Client: An arginine stands out at this site on a thioredoxin domain-containing protein from Rhizoctonia solani, its long, positive side chain right next to a proline. I have a 92-residue minibinder for that surface.

The target is: MAPIIEIASLPQLNRILEEAAESKKLAILDFYSTTCRPCKAIAPSYETFAEKYKNIVFLKCDIGAAEPVADEYGITTVPAFMFLKNEIKVDQVHGAGEISVKALETAIQKHGTGN

The starting binder is: MSKKEIKEKAIEIMKELIEKNKEEFLEKAKEYGKEVEEKAANLVKDYKEGDEEKLPEAADVVTFLIANNPIDYSIASYNFISDAFYPDDDDQ

Co-folded model of the target and the binder:
């Protein structure tokens, strides 16, 4: 399986979240757009986390291409990283730069270790 | 707009957001740890025309705090600040 799965629809997302919940895995959904420079800047860090934390389901969603997914979760600014456990949002991190990268890994460690 | 004009406008928007939300920035930054708290304190202290080298970090702190907390802002202002200090892909 590719380390980061592109989400194109709500049925696809819901199926993946259900499977992650059954396996007791954290899922993270990176909302981005193709014209967002901060999104491009943080993408390598997200890819590094996907390779480092193989027990977490890493997803991404282009808000321009899959608007119903962004609308379902109320996404108005990008990049936005939604943390989902048992199909329920448990955390989110917005923005890019070093502060956001640190916040992402902190949230990964907070939710990915079972607490 | 030129890159210089974009940055100048972003600085103006950031100054307005910081001035309007000083206490909230300091209070909410505590929730993200000592490093974020220190950055927010420095931002509030020196938010006027500061070191241009530190503007990308200031923009990241401002956008992080307003996007991750219930702070009034316009989405357009967020997007403008968020993008103003990031280079094109060719510059990375």

How do they meet?

Consultant: Every structure and binding outcome here is a computed prediction, with no assay behind it. That arginine is target Arg37, which forms salt bridges with Asp83 and Asp88 on binder helix 4. Nearby, binder Tyr86 rests against target Arg37, Pro38, Ala41 and Ala96. From binder helix 3, Phe64 covers target Ile99, Ser100 and Ala103, while Asn68 hydrogen-bonds to the backbone of target His94. Each mutant is compared with the baseline, the best binder so far.

Client: Is Phe85Met + Tyr86Phe a gain-of-affinity pair?

Consultant: Yes, predicted affinity improves greatly, and this becomes the baseline. On helix 4, position 85 goes from no steady contact to grazing target Gly97. Position 86 loses its hydroxyl, its hydrogen bond to the Gly97 backbone and, in this model, its Arg37 contact, but stays against target Pro38, Ala41 and Ala96. That nonpolar patch may prefer a plain ring, though neither substitution can be credited alone.

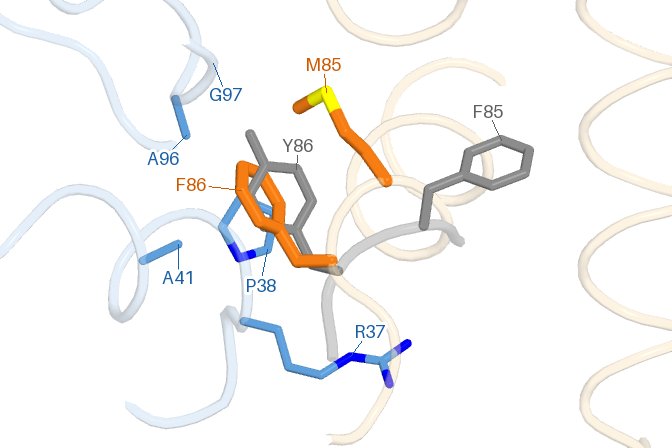
Tyr86Phe and Phe85Met near target Arg37, Pro38, Ala41, Ala96 and Gly97, with old side chains gray, new ones orange and target residues blue. Only one of the repeated predictions is pictured each time, with dashes for its possible hydrogen bonds; only those that persist from model to model count as bonds in the text.

Client: Does Phe64His reduce the binder's hold?

Consultant: Yes, the predicted hold is much reduced. Phenylalanine covers target Ile99, Ser100 and Ala103, whereas the mutant cannot be placed reliably on the target. Histidine is probably too small and polar for that patch.

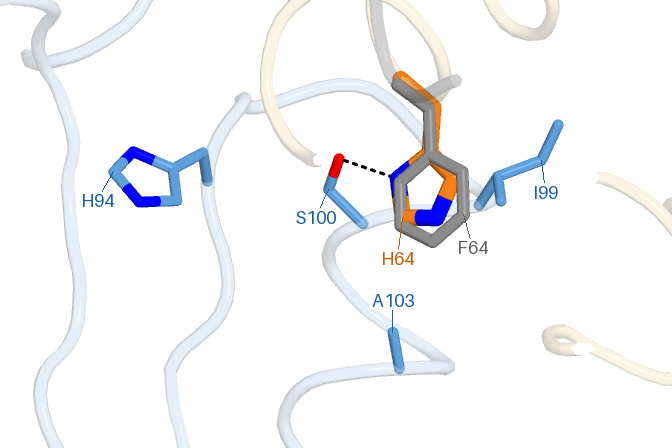
Phe64His with target His94, Ile99, Ser100 and Ala103.

Client: Would Lys39Gln + Pro87Lys make a stronger or weaker binder?

Consultant: Much weaker, by prediction. Position 39, on helix 2, only brushes target Ile99 either way. On helix 4, the proline's glancing contact with target Arg37 gives way to a lysine pressed against it. Repulsion between the positive charges is a plausible cause.

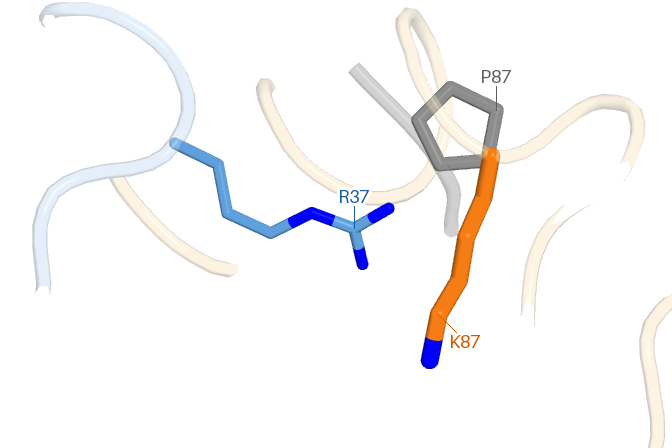
Pro87Lys beside target Arg37.

Client: Is Ile75Ala + Ser82Leu + Pro87Leu predicted to bind more strongly?

Consultant: Yes, it is, and these helix 4 substitutions all join the baseline. Leu82 settles against target Pro38, which serine hardly reaches. Ala75 gives up isoleucine's contact with target Thr76, and position 87 still only skims target Arg37. Elsewhere, binder Tyr78 gains a hydrogen bond to the target Gly95 backbone, and binder Asp90 a salt bridge to Arg37. Burying Pro38 may help, but its share is not isolated.

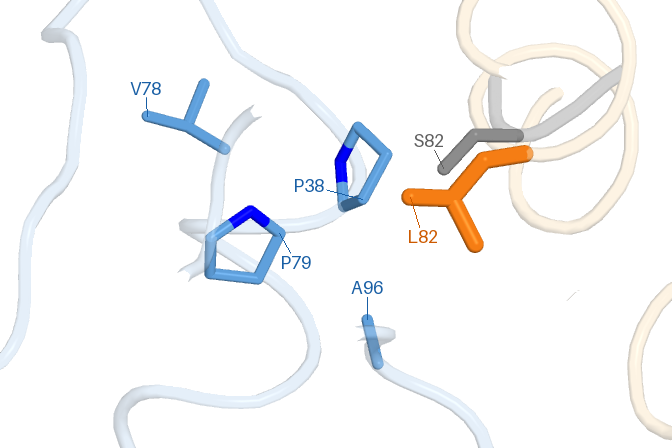
Ser82Leu with target Pro38, Val78, Pro79 and Ala96.

Client: Does Lys39Ile + Asp60Asn bring a gain in affinity?

Consultant: No, computed affinity falls steeply. In the baseline, Asp60 on helix 3 hydrogen-bonds to the backbone of target Glu98 and Ile99. Asn60 loses those bonds and only lies against target Gly97, while position 39 remains marginal. A carboxylate suits the exposed backbone NH groups where a helix begins, so losing it may explain the drop.

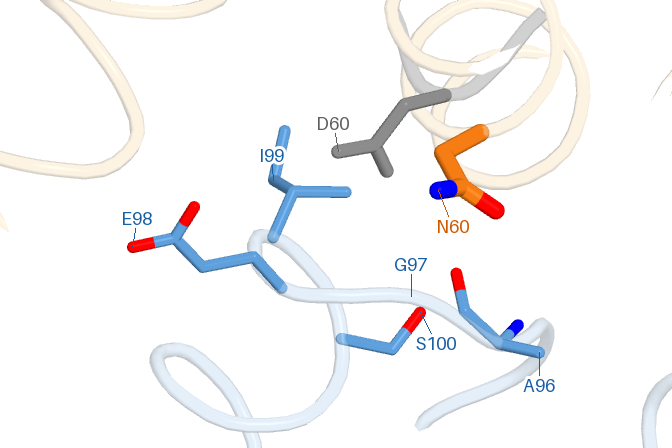
Asp60Asn with target Gly97, Glu98, Ile99 and Ser100.

Client: Does Asn68Thr loosen the hold on the target?

Consultant: Yes, the modelled hold is far looser. Asparagine lies against target His94 and bonds to its backbone, while threonine makes no lasting contact. The shorter, branched side chain apparently cannot reach that strand.

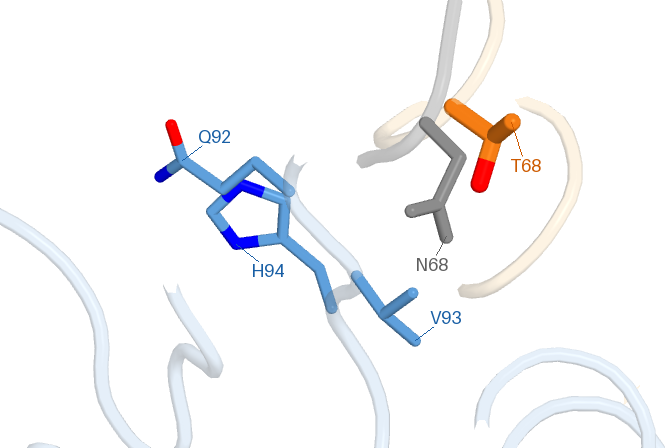
Asn68Thr with target Gln92, Val93 and His94.

Client: Would you call Phe64Asn + Leu82Val stronger or weaker?

Consultant: Far weaker, as modelled. Asn64 still touches target Ile99 and adds a hydrogen bond to target Ser100, but leaves target Ala103. Val82 still meets target Pro38. Both side chains shrink, and the new bond seemingly cannot repay the lost nonpolar surface.

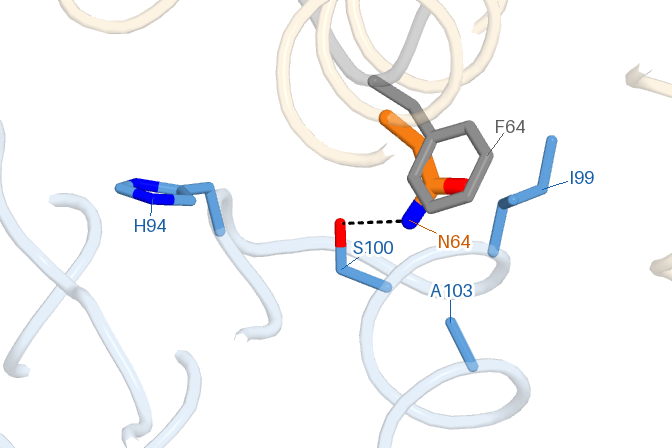
Phe64Asn with target His94, Ile99, Ser100 and Ala103.

Client: Is Phe64Trp + Phe86Leu + Asp90Gln expected to bind more strongly?

Consultant: No, it is expected to bind far more weakly. In the baseline, Phe64 covers the target's Ile99 patch, Phe86 sits among target Arg37, Pro38, Ala41 and Ala96, and Asp90 pairs with Arg37. The mutant has no dependable bound arrangement, so contacts cannot tell us which substitution is responsible.

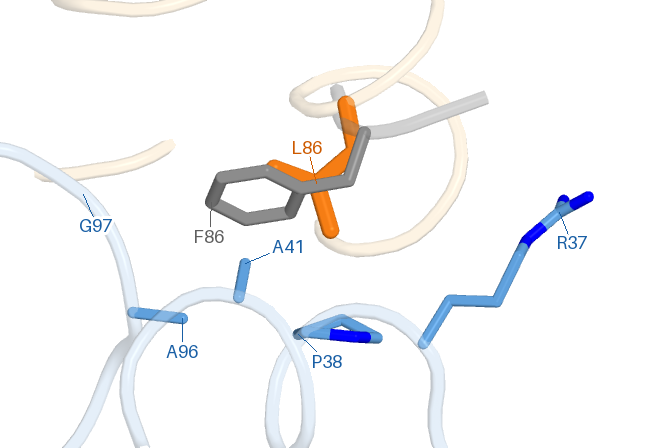
Phe86Leu with target Arg37, Pro38, Ala41 and Ala96.

Client: Is Phe64Tyr a gain-of-affinity substitution?

Consultant: No, it sharply reduces predicted affinity. Tyrosine meets the same target residues as phenylalanine, although binder Asn68 no longer nestles against target His94. The contacts hardly explain so large a loss; perhaps the added hydroxyl is costly to accommodate.

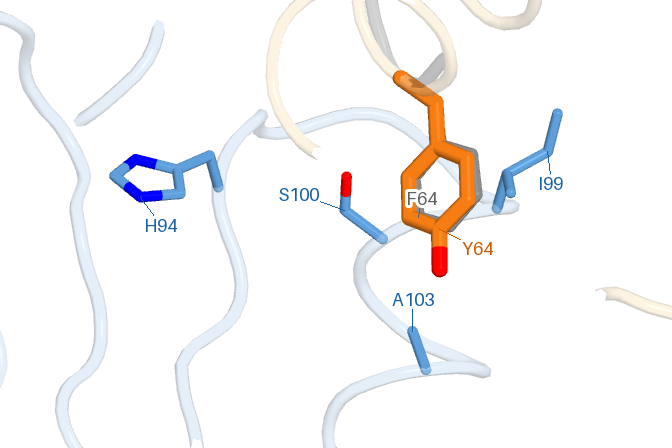
Phe64Tyr with target His94, Ile99, Ser100 and Ala103.

Client: Does Phe86Met weaken the binder's grip?

Consultant: Yes, the predicted grip is weaker. Methionine reaches the same target residues as the ring, but binder Asp90 loses its salt bridge to target Arg37, and binder Asp60 comes near the likewise negative target Glu98. A rigid, flat ring may fit here better than a flexible chain.

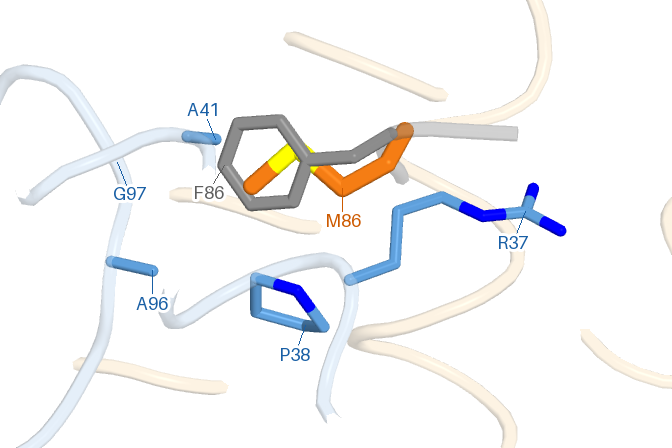
Phe86Met with target Arg37, Pro38, Ala41 and Ala96.

Client: With Asp90Thr, is the binder stronger or weaker?

Consultant: Neither; predicted binding is comparable, and the baseline keeps Asp90. Threonine gives up both the packing and the salt bridge with target Arg37. That pairing appears dispensable, perhaps because it is exposed to water and binder Asp83 can also partner the arginine.

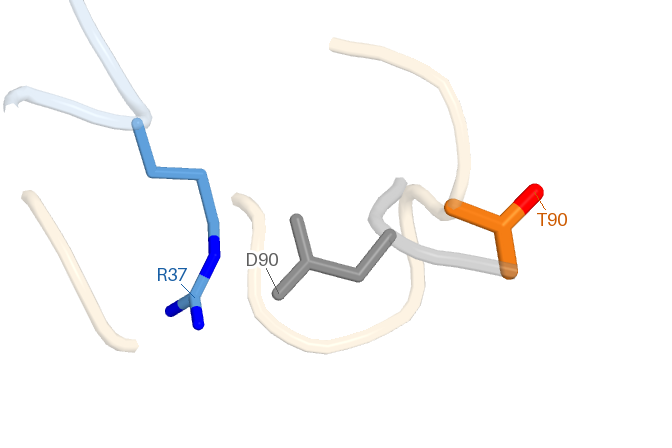
Asp90Thr beside target Arg37.

Client: Is the Asp60Ala + Ala67Lys mutant predicted to bind more tightly?

Consultant: No, the prediction is far weaker binding, with no trustworthy placement on the target. Ala60 cannot make aspartate's bonds to the backbone of target Glu98 and Ile99. Further along helix 3, a long, charged lysine replaces the small alanine against target His94 and may crowd it. Either change could be responsible.

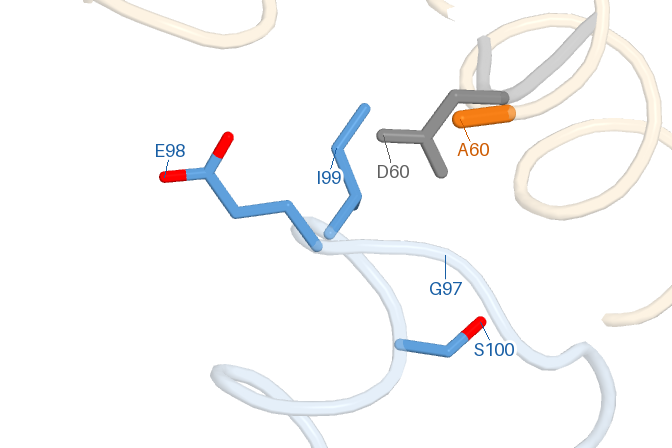
Asp60Ala, with the mutant laid onto the baseline's pose, near target Gly97, Glu98, Ile99 and Ser100.

Client: Does Glu31Asn raise affinity?

Consultant: Yes, computed affinity improves, and Asn31 enters the baseline. Neither residue at this helix 1 position has a steady contact with the target, so the interface contacts do not explain the gain.

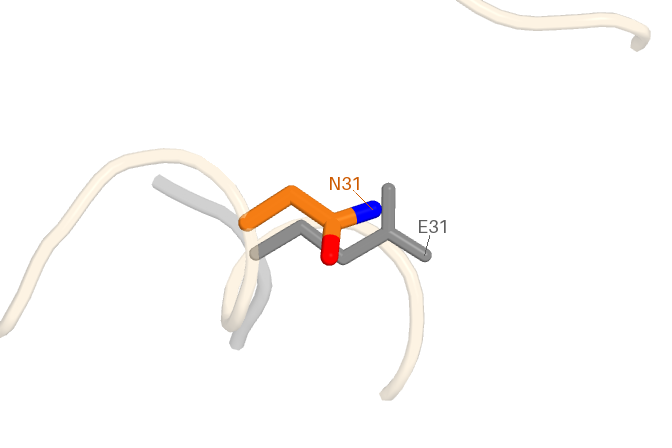
Glu31Asn, with no target residue close enough to be drawn.

Client: Does Tyr78Thr + Leu87Trp reduce how well the binder holds on?

Consultant: Yes, the modelled hold is greatly reduced. Tyr78 leans on target Thr77 and bonds to the target Gly95 backbone, and threonine does neither. Trp87 makes fuller contact with target Arg37, which swaps its salt bridge from binder Asp90 to Asp91. Losing the tyrosine probably outweighs that extra contact.

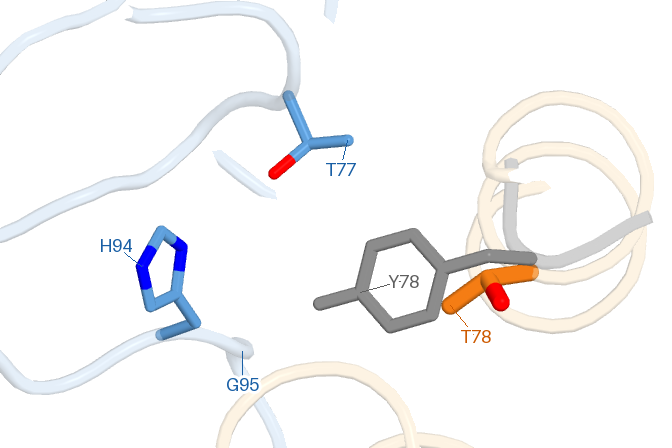
Tyr78Thr with target Thr77, His94 and Gly95.

Client: Would Glu35Ser give a stronger or weaker binder?

Consultant: Weaker, in the prediction. Glu35 on helix 2 forms a salt bridge with target Lys102, and the short, neutral serine loses touch with the target. This charge pair seems to contribute.

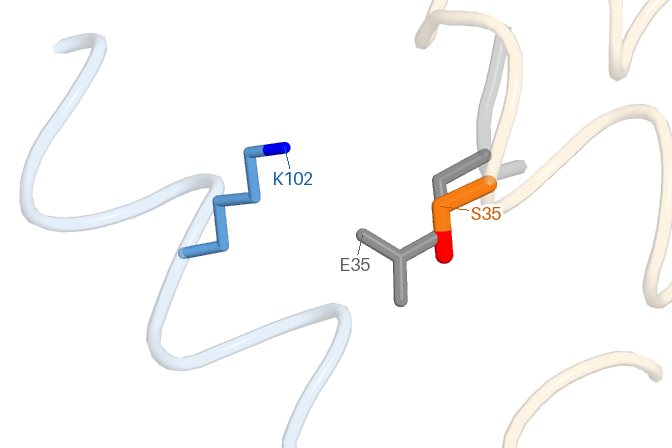
Glu35Ser beside target Lys102.

Client: Is Leu82Asn expected to bind more strongly?

Consultant: No, expected binding is much weaker. Asparagine still meets target Pro38, but binder Tyr78 loses its bond to target Gly95. A polar amide is probably a poor replacement for leucine against the proline's hydrocarbon ring.

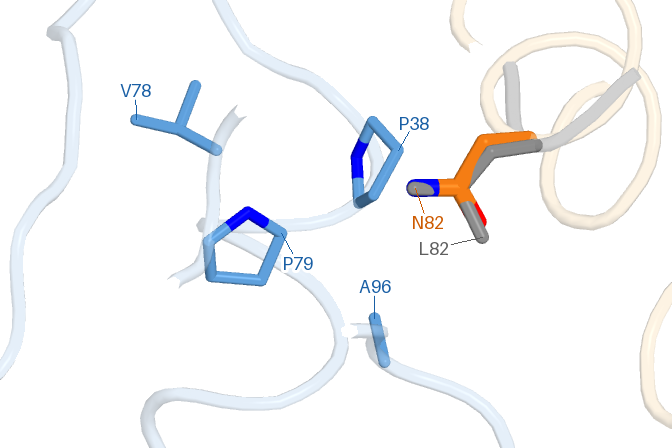
Leu82Asn with target Pro38, Val78, Pro79 and Ala96.

Client: Is Lys39Trp + Tyr78Pro a gain-of-affinity combination?

Consultant: No, predicted affinity drops heavily, and no reliable complex emerges. Lys39 only grazes target Ile99 in the baseline, whereas Tyr78 engages target Thr77 and Gly95. Proline removes the aromatic ring and hydroxyl and may distort helix 4, though the bulky tryptophan could also interfere.

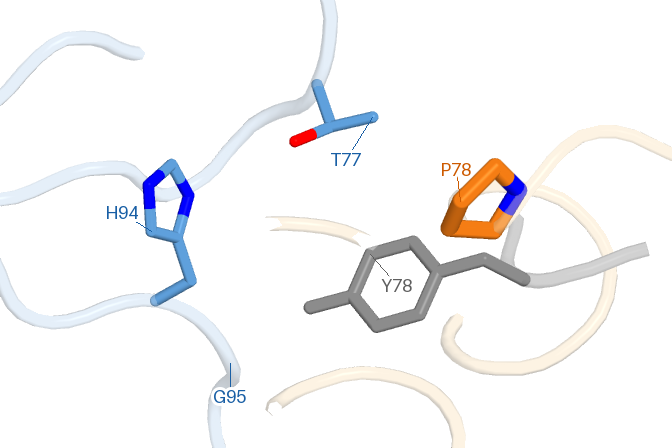
Tyr78Pro with target Thr77, His94 and Gly95.

Client: Does Pro70Gly reduce the hold?

Consultant: No, the predicted hold becomes firmer, and Gly70 joins the baseline. This position lies in the loop between helices 3 and 4, with no steady target contact before or after. Contacts offer no explanation, though a more flexible loop might let the helices settle better.

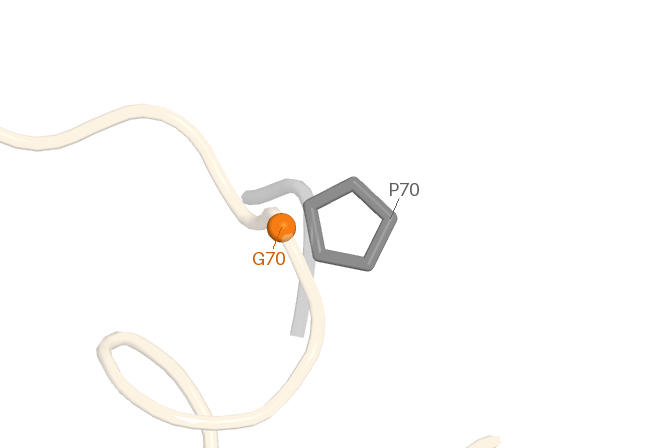
Pro70Gly, with no target residue near enough to be shown.

Client: Which design comes out best overall?

Consultant: The one carrying Glu31Asn + Pro70Gly + Ile75Ala + Ser82Leu + Phe85Met + Tyr86Phe + Pro87Leu. It is predicted to bind far better than the starting design, and its interface is modelled with confidence.

Its sequence is: MSKKEIKEKAIEIMKELIEKNKEEFLEKAKNYGKEVEEKAANLVKDYKEGDEEKLPEAADVVTFLIANNGIDYSAASYNFILDAMFLDDDDQ

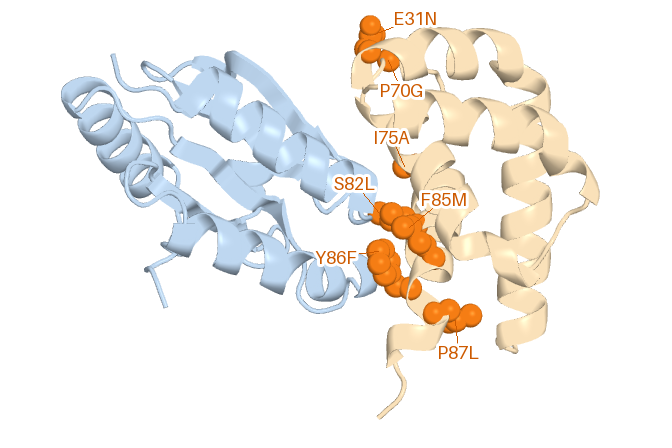
The whole final complex, with the target pale blue, the binder pale orange and side chains that differ from the start as orange spheres.

Client: What does this target want from a binder?

Consultant: The predictions favor nonpolar cover in two places. Over target Ile99, Ser100 and Ala103, they favor phenylalanine at binder position 64, where even histidine or tyrosine does much worse. Around target Pro38, they favor leucine over asparagine at binder position 82 and phenylalanine over methionine at 86.

They also favor side chains that reach the target's backbone: binder Asn68 to His94, Asp60 to Glu98 and Ile99, and Tyr78 to Gly95. Of these, only Asn68 is supported by a lone substitution. Among the charges, binder Glu35 opposite target Lys102 is worth keeping, while binder Asp90 opposite target Arg37 appears optional. Away from the interface, Asn31 and Gly70 are preferred in the binder.

On the same predictions, avoid adding polar groups over the nonpolar patches, shortening the side chains that bond to the backbone and, more tentatively, placing a positive charge beside target Arg37.